The binder covers a stretch of glycerophosphoryl diester phosphodiesterase from Euryarchaeota that runs from a pair of strands and their connecting loop across neighboring helices. This surface is rich in acidic side chains, with nonpolar patches between them. All structures here are modeled and all outcomes computed, so every effect on binding is a prediction and not a measurement.

Target sequence: MFIIGHRGARAVAPENTLAALKDGMACADYVEVDVRQTEDGTLVTVHDPTVDRTTSGHGAVGALSLDEVRRLDAGEGEQIPTFEEVLDLVLKRCGLVVEIKEVGIEAAVCEAVREHGTDGVLVVSFYPSSLEVVREILPQVKTGLIFSRPLEDPIGLALSVGAGVLLPRVDRLGRDLVVQAHAHYLHVVPWVLNTEGEVRRAAAMGADGFATDDPCAARRWVEALLAVEAGR

Starting sequence of the 85-residue minibinder: MSEYERLVRRYGPETVDFFVRQGKRAAEHLGYRDPRLVSVTAERMPSGRVNYRFRFSAIDADGRTVPSKLVVSARAVELLYEAQQ

Predicted starting complex, target first:
């Protein structure tokens, strides 16, 4: 199973910051960020629609200029990164998972990814319409469909928008989902797995990878699991 | 000539209407209904980059008229145009 550092390494450093990404890149195969747009059109990495939980400031990301966002302390003296700063740090060193958090910013994400390179980039979203937009603009980039609620046909939905990856919340993960996804050449990558037991269960179900808040702890669990399998 | 008309002349209606539809989807995703395009303006960023602001009028859950927007760079418009050729 490959390892995705959730918001870099959310358990280790302030989420969605360059520090968290550097820590995640030490042990993960991919690092993941959440992308939103400022009022003046710049892409930045923030999970919530507001800055209140993770920074010294207040307000909706979409109501703040880049200059206002850059003045905020995102924890431990970190700034909120621009998406371009993330691309500069991560690409050619580690894989990158890009979550589109807002309908309407897809073209800006595609522009930035094209300018920096598509190799090792997976664009993911809860919104099937956003994945369709990415396919229209930048068809060479791989995409994934995220879901947390039960879907009638998650595989059919992913295929309809050209997504190659299903990213179920861990309580949506099951052996039948994995078997059926694999029959359609889809990878299954649950989120968020933060214990050895969760990683072992995902492996037993045939998951292809997973997102975690602590990539280095998860790396040790994956290596321990592989050693047991090799020793039989 | 409006900025909308300039964009249509340069990139054709299909490219521009794509972004009009994305702005409407963005408004609907916020829970607004009946979004319609009001204007497009070109905005020059301090970096020298040009952004297009597509402005929409929509109706919120309380029945009030509210603004909505889509902000795209000129480079993103060009990228879509190239992909459609």
């Amino acid at each position: 199973m490959f390892i995705i550092g959730h918001r870099g390494a959310r358990a280790v450093a302030p989420e969605n910051t360059l520090a968290a990404l550097k820590d995640g890149m030490a042990c993960a195969d991919y690092v993941e960020v959440d992308v939103r747009q400022t009022e003046d059109g710049t892409l930045v990495t923030v999970h919530d629609p507001t800055v209140d939980r993770t920074t010294s400031g207040h307000g909706a990301v979409g109501a703040l200029s880049l200059d206002e966002v850059r003045r905020l302390d995102a924890g431990e003296g970190e700034q909120i990164p621009t998406f371009e700063e993330v691309l500069d740090l991560v690409l050619k060193r580690c894989g990158l998972v890009v979550e589109i958090k807002e309908v309407g910013i897809e073209a800006a994400v595609c522009e930035a990814v094209r300018e920096h390179g598509t190799d090792g980039v997976l664009v993911v979203s809860f919104y099937p319409s956003s994945l369709e937009v990415v396919r229209e603009i930048l068809p060479q980039v791989k995409t994934g469909l995220i879901f947390s609620r039960p879907l009638e046909d998650p595989i059919g939905l992913a295929l309809s928008v050209g997504a190659g990856v299903l990213l179920p919340r861990v309580d949506r993960l099951g052996r039948d989902l994995v078997v059926q996804a694999h029959a359609h050449y889809l990878h299954v990558v649950p989120w968020v797995l933060n214990t050895e037991g969760e990683v072992r269960r995902a492996a037993a179900m045939g998951a292809d990878g997973f997102a975690t808040d602590d990539p280095c702890a998860a790396r040790r669990w994956v290596e321990a699991l592989l050693a047991v399998e090799a020793g039989r | 000539m409006s900025e909308y008309e300039r964009l249509v002349r340069r990139y054709g209606p299909e490219t521009v209407d794509f972004f009009v539809r994305q702005g409407k989807r963005a408004a609907e995703h916020l829970g607004y209904r009946d979004p319609r395009l009001v204007s497009v303006t070109a905005e020059r960023m301090p970096s020298g980059r040009v952004n297009y602001r597509f402005r929409f009028s929509a109706i919120d859950a309380d029945g009030r008229t509210v603004p909505s927007k889509l902000v795209v760079s000129a480079r993103a418009v060009e990228l879509l145009y190239e992909a459609q050729q």

The binder's second and third helices lie against the target's helices, while its third strand makes a backbone hydrogen bond to target Q37. Each candidate carries substitutions in the binder and is compared with the current lead, which at first is the starting design.

What does F18P/Q22H, in the binder's second helix, do? Predicted binding is much weaker, and the model cannot place the candidate reliably. F18 originally rests against target V133, E136 and I137, while Q22 only grazes V133. Proline removes an aromatic ring and tends to disrupt helices, so it is a plausible cause, but the two substitutions are not separated.

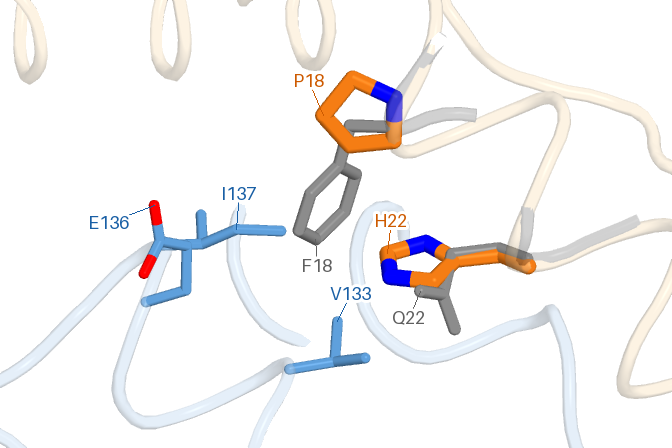
F18P/Q22H is laid onto the earlier design's pose near target V133, E136 and I137, with old side chains in gray, new ones in orange and target residues in blue. Each close-up shows one of several predicted models, with close polar atoms joined by dashes; the text follows the consensus of the predictions, so the two can differ.

How does E82R fare in the third helix? Predicted binding is essentially unchanged. E82 forms a salt bridge with target R114, whereas arginine finds no lasting partner. Elsewhere, binder L80 gains contact with target I137 and binder R49 loses its bridge to target E84. The pairing with R114 appears dispensable, and the starting design remains the current lead.

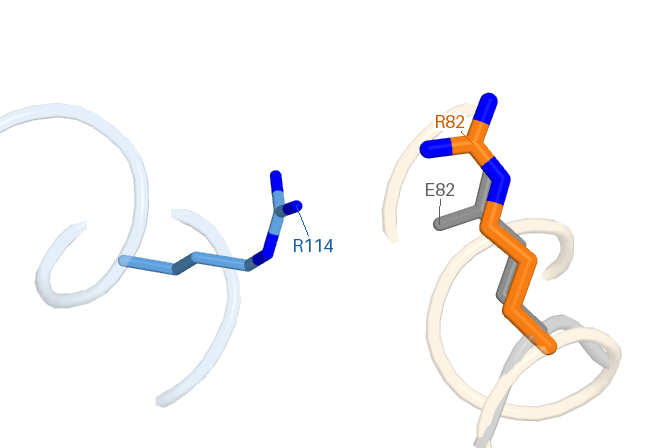
E82R is shown beside target R114.

What follows from A26R in the second helix? It brings a predicted gain. Alanine simply sits against target V103. Arginine keeps that contact, adds a hydrogen bond to the V103 backbone and forms a salt bridge with target E102, so a long, positively charged side chain seems well suited to this acidic loop. Binder L80 and Q84 also pick up target E136, although binder H29 loses its hydrogen bond to target Y127. A26R is carried forward in the current lead.

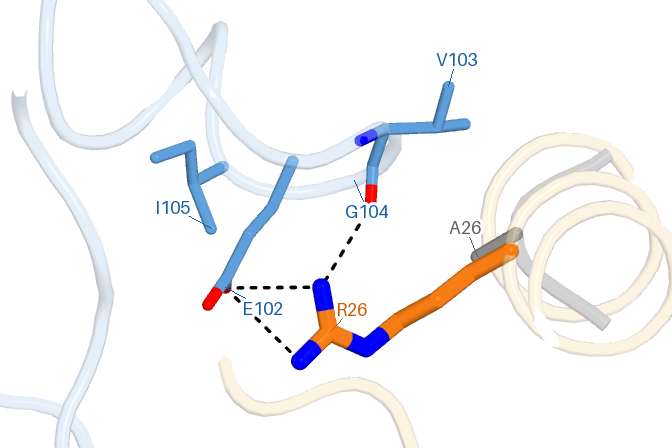
A26R is shown with target E102, V103, G104 and I105.

What is the effect of N51G in the second strand? Predicted binding is stronger. The asparagine's hydrogen bond to the backbone of target D40 disappears, and glycine makes no persistent contact itself. However, binder M45 now meets target G41, and binder P46 settles against target D40 and L66. Removing the side chain may let this part of the binder sit closer, which could be worth more than the hydrogen bond. The current lead becomes A26R/N51G.

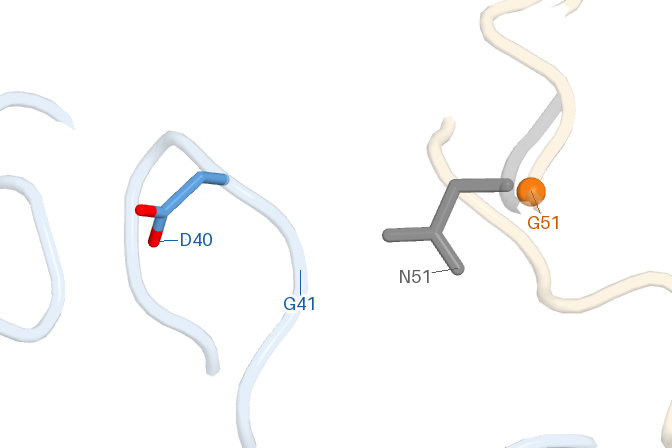
N51G is shown near target D40 and G41.

Does A83S, near the end of the third helix, make a difference? It is computed to be unfavorable. Alanine's methyl group lies against target I137, but serine only brushes I137 and E136. A polar hydroxyl is probably a poor match for isoleucine's hydrocarbon surface, and the current lead keeps A83.

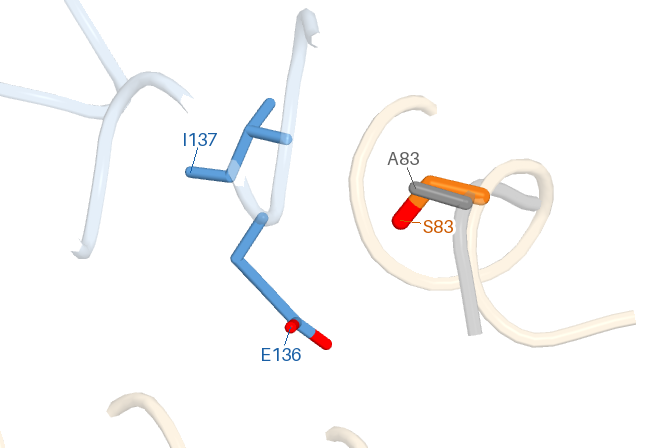
A83S is shown with target E136 and I137.

What happens with H29N in the second helix? Predicted binding stays about level. Asparagine contacts target V103 and Y127 just as histidine does, though binder F18 loses touch with target I137. The histidine ring does not seem essential, but the substitution offers no advantage and is not kept.

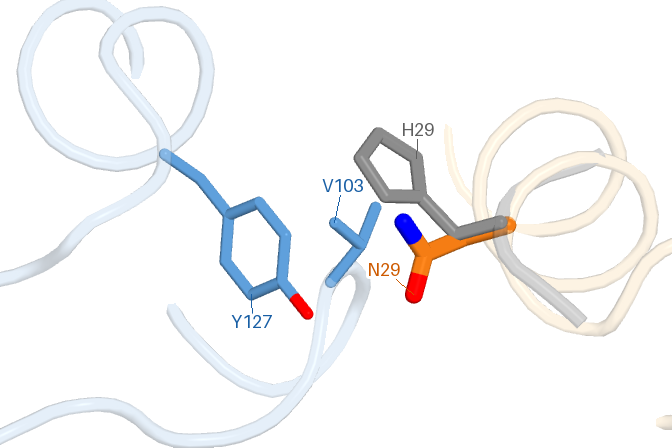
H29N is shown with target V103 and Y127.

What about P46E/S73E, in the loop after the first strand and in the third strand? The result is a large predicted loss. Like proline, E46 touches target L66, but it places a negative charge close to target D40 and D67. E73 loses serine's hydrogen bond to target E111, and binder A76 and A83 lose contact with target E111 and I137, respectively. Charge repulsion on this acidic surface may contribute, as may the loss of proline's rigidity. This candidate cannot apportion the blame between its substitutions.

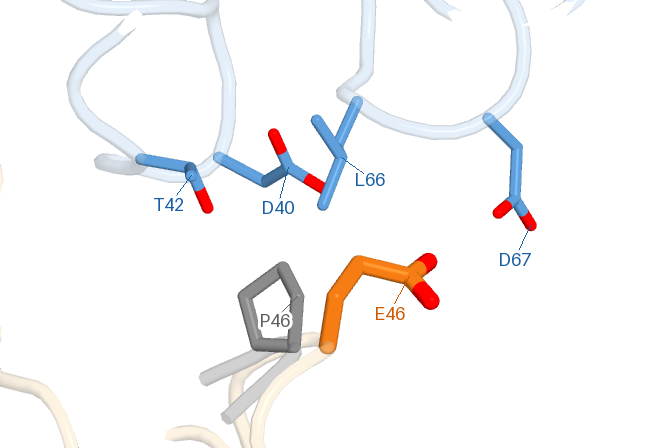
P46E is shown with target D40, T42, L66 and D67.

How does V71T/A83E, in the third strand and third helix, compare with the current lead? By the model, it is less likely to bind. T71 preserves the backbone hydrogen bond to target Q37 but loses valine's contact with target G41. E83 leaves target I137 for P139. Binder R25 gains contacts, including a salt bridge to target E106, while binder Q22 and K69 lose some. Both substitutions put polar groups in place of nonpolar ones, and the loss at I137 echoes A83S, but either could be responsible.

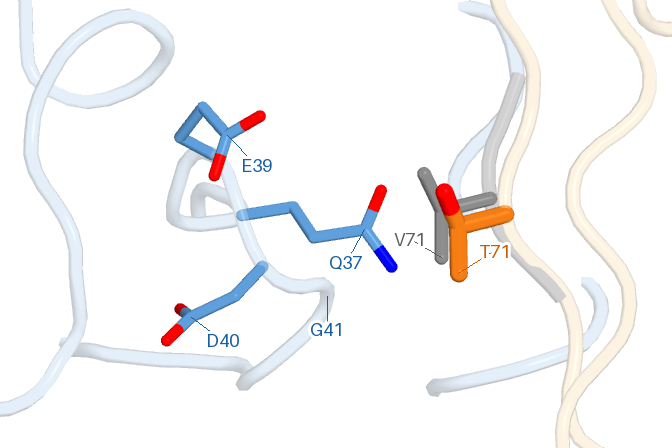
V71T is shown with target Q37, E39, D40 and G41.

What does R26M do in the second helix? Predicted binding is reduced. Methionine still lies against target V103, but it can form neither the salt bridge to E102 nor the hydrogen bond to the V103 backbone. Since it is also long and flexible, the comparison suggests that arginine's advantage comes from its charged, hydrogen-bonding tip. R26 stays.

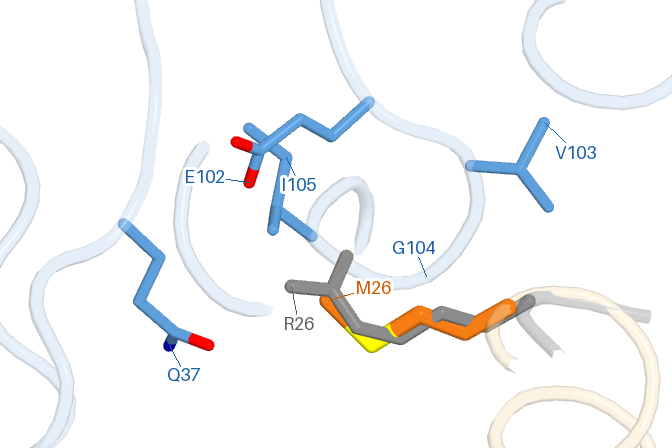
R26M is shown with target Q37, E102, V103, G104 and I105.

Where does R49E, a charge reversal in the second strand, leave the design? Predicted binding is about the same. In the current lead R49 bridges to target E111 and E115, whereas glutamate has no regular contact. Hydrogen bonds from binder Q22, S73 and Q84 also go, while binder R25 gains contact with target V103. The contacts do not explain why this costs so little, though exposed salt bridges often add little net stability. The current lead stands.

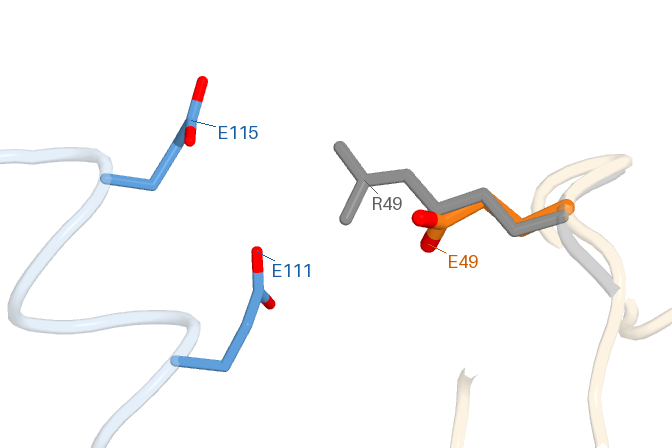
R49E is shown with target E111 and E115.

And R53K, which keeps the positive charge in the second strand? It is computed to be unfavorable. Lysine retains the salt bridge with target E39 but lacks arginine's hydrogen bond to that residue's backbone. Binder K69 also loses its hydrogen bond to the backbone of target G62. Arginine's broad guanidinium group can engage side chain and backbone together, which probably explains why charge alone falls short. R53 is retained.

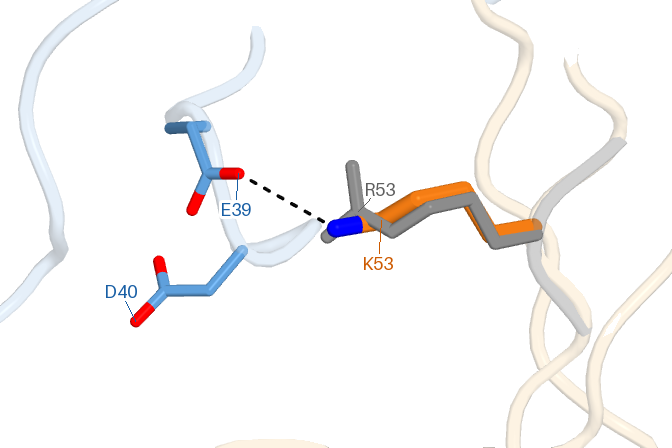
R53K is shown with target E39 and D40.

How does the design respond to R25L in the second helix? There is no clear predicted change. Here arginine only skims target V103, S129 and V133, while leucine makes firmer contact with V103. Meanwhile binder F18 loses contact with target E136 and I137. The gain and the loss may cancel, and the current lead keeps R25.

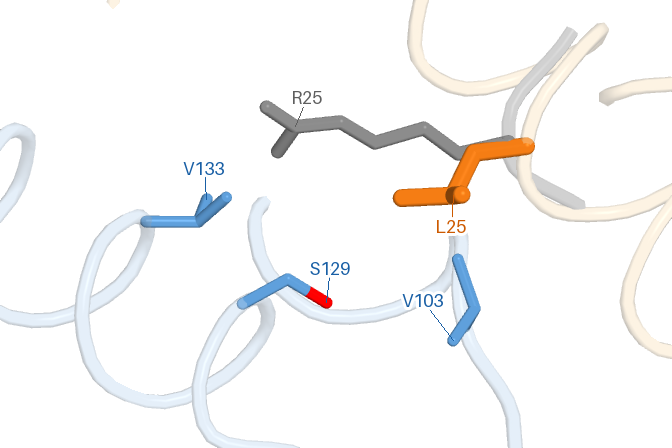
R25L is shown with target V103, S129 and V133.

What comes of P46I in the loop after the first strand? Predicted binding is far weaker. Isoleucine touches target D40 and L66 as proline does, and the only contact lost is between binder A76 and target E111, which hardly explains so large an effect. Both candidates that replace P46 fare badly, and this one adds no charge. Proline may therefore matter because its ring holds the loop in a suitable shape.

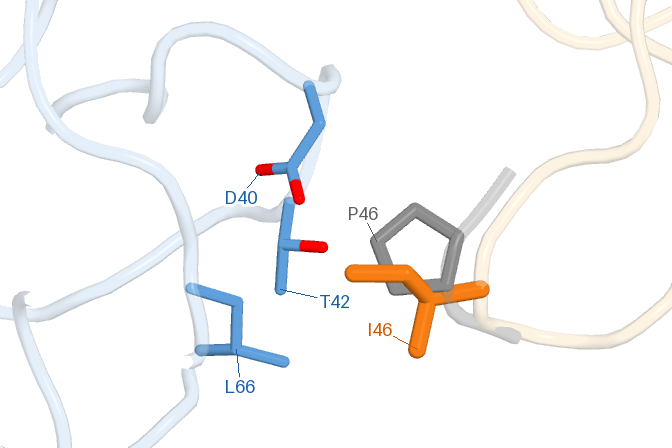
P46I is shown with target D40, T42 and L66.

What does an aromatic side chain in the second strand, R49Y, bring? Predicted binding is effectively unchanged. Tyrosine gives up the salt bridges to target E111 and E115 without finding a stable partner. Binder Q22 loses its hydrogen bond to target E106, and binder S73 and A76 disengage from target E111. Together with R49E, this suggests that position 49 contributes little. The substitution is not adopted.

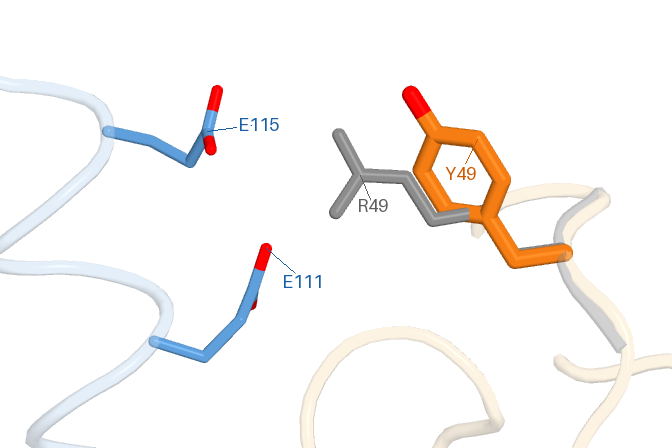
R49Y is shown with target E111 and E115.

How does R26L/Q84R, spanning the second and third helices, perform? The candidate shows a predicted loss. Leucine keeps the contact with target V103 but gives up arginine's polar links to E102 and the V103 backbone. R84 replaces a hydrogen bond to target E136 with a salt bridge. Binder R25 and R49 gain contacts, while binder F18 slips off target E136 and I137. The earlier R26M result makes position 26 the likely cause, though the effect of Q84R alone is unknown.

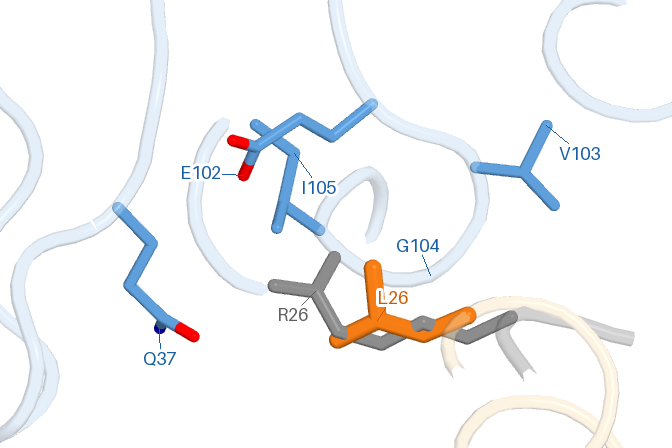
R26L is shown with target Q37, E102, V103, G104 and I105.

What is the outcome of F18L/R25Q, both in the second helix? By the model, this candidate is much less likely to bind. Phenylalanine lies against target V133, E136 and I137, whereas leucine makes only glancing contact with V133 and E136. Q25 stays at the fringe of the interface, much like arginine. Since R25L is tolerated and both candidates lacking F18 suffer heavily, suspicion falls on the missing ring. Still, F18 is never changed alone, and some of its contacts lapse in other candidates without a predicted penalty.

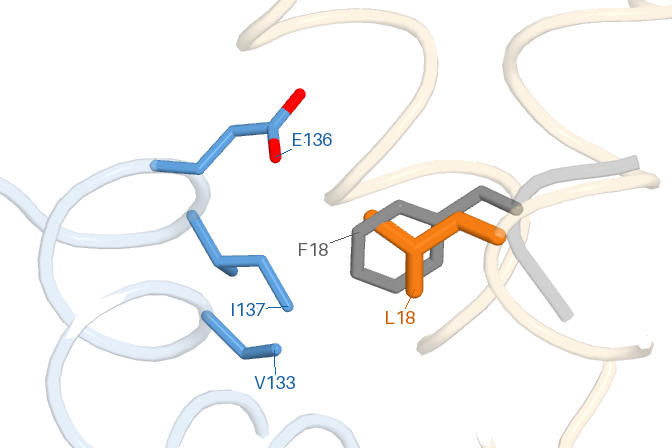
F18L is shown with target V133, E136 and I137.

What does V71Y do in the third strand? Predicted binding is sharply reduced. Valine makes the backbone hydrogen bond to target Q37 and fits against G41, but tyrosine loses both and only grazes Q37. Binder P46 leaves target L66 and binder K69 leaves target E39, and new contacts from binder Q22, R26 and R49 do not compensate. The ring is probably too bulky for the close approach this strand needs, so V71 stays.

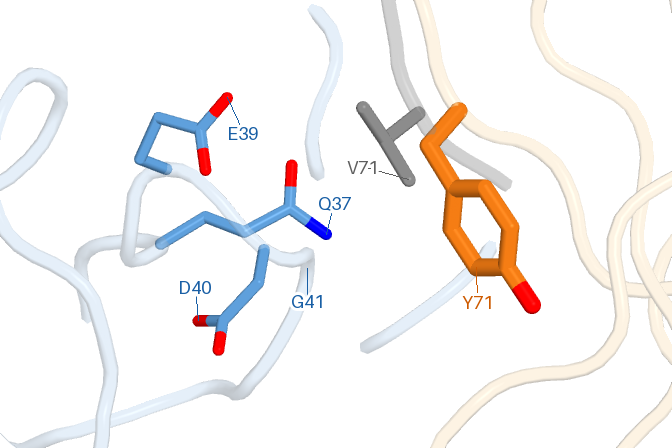
V71Y is shown with target Q37, E39, D40 and G41.

What results from D17R/L80Y, in the second and third helices? Predicted binding is improved. Position 17 has no sustained contact with the target before or after. Tyrosine preserves leucine's contacts with target E136 and I137 and adds a hydrogen bond to E136. Binder R25 gains contact with target V103 and a salt bridge to E106, while binder F18 loses target V133 and binder Q22 and Q84 lose hydrogen bonds. Tyrosine's ring and hydroxyl seem to suit this mixed patch, but D17R could also help by making the binder more positive toward an acidic surface. Neither can take sole credit, and both enter the current lead.

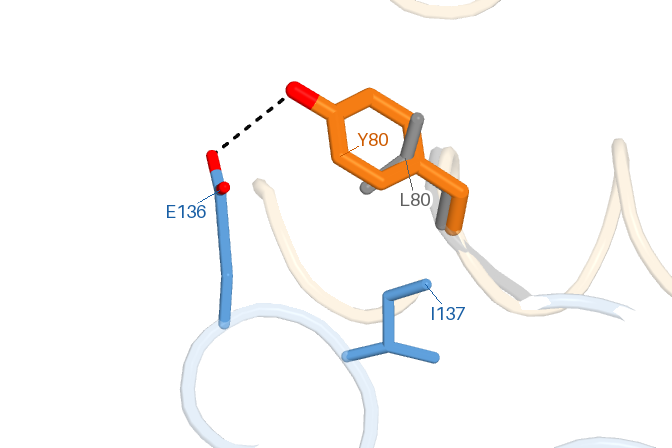
L80Y is shown with target E136 and I137.

The best design overall is D17R/A26R/N51G/L80Y. Its predicted binding is much stronger than that of the starting design, and its interface is modeled with confidence.

Final sequence: MSEYERLVRRYGPETVRFFVRQGKRRAEHLGYRDPRLVSVTAERMPSGRVGYRFRFSAIDADGRTVPSKLVVSARAVELYYEAQQ

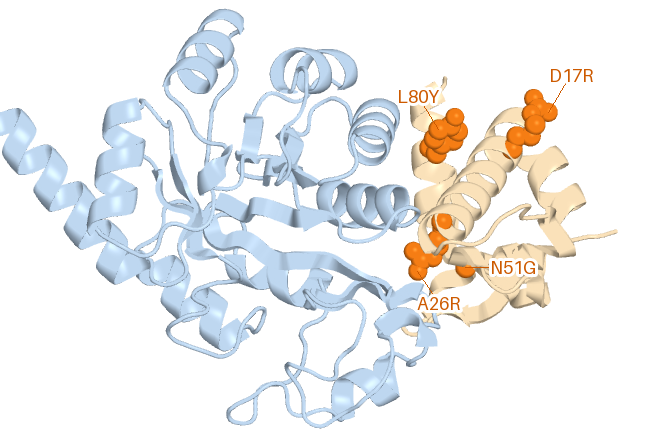
The whole final complex is shown with the target in pale blue, the binder in pale orange and the side chains that differ from the start as orange spheres.

For this target, the predictions favor arginine at binder positions 26 and 53, where it reaches both an acidic side chain and the backbone, at target E102 and V103 and at target E39, respectively. Around target D40, G41 and L66, they favor a close fit, with proline at binder position 46, glycine at 51 and a compact valine at 71, whose backbone pairs with target Q37. Near target E136 and I137, they favor a small nonpolar alanine at binder position 83 and, on evidence from paired substitutions, phenylalanine at 18 and tyrosine at 80. Binder positions 25, 29, 49 and 82 tolerate the single substitutions tried, so a modeled salt bridge is not always important.

The predictions argue against replacing P46, adding bulk at 71, putting a polar side chain at 83, or trading arginine for a nonpolar residue at 26 or for lysine at 53. More tentatively, they also disfavor losing the ring at 18 and placing acidic side chains beside the target's own.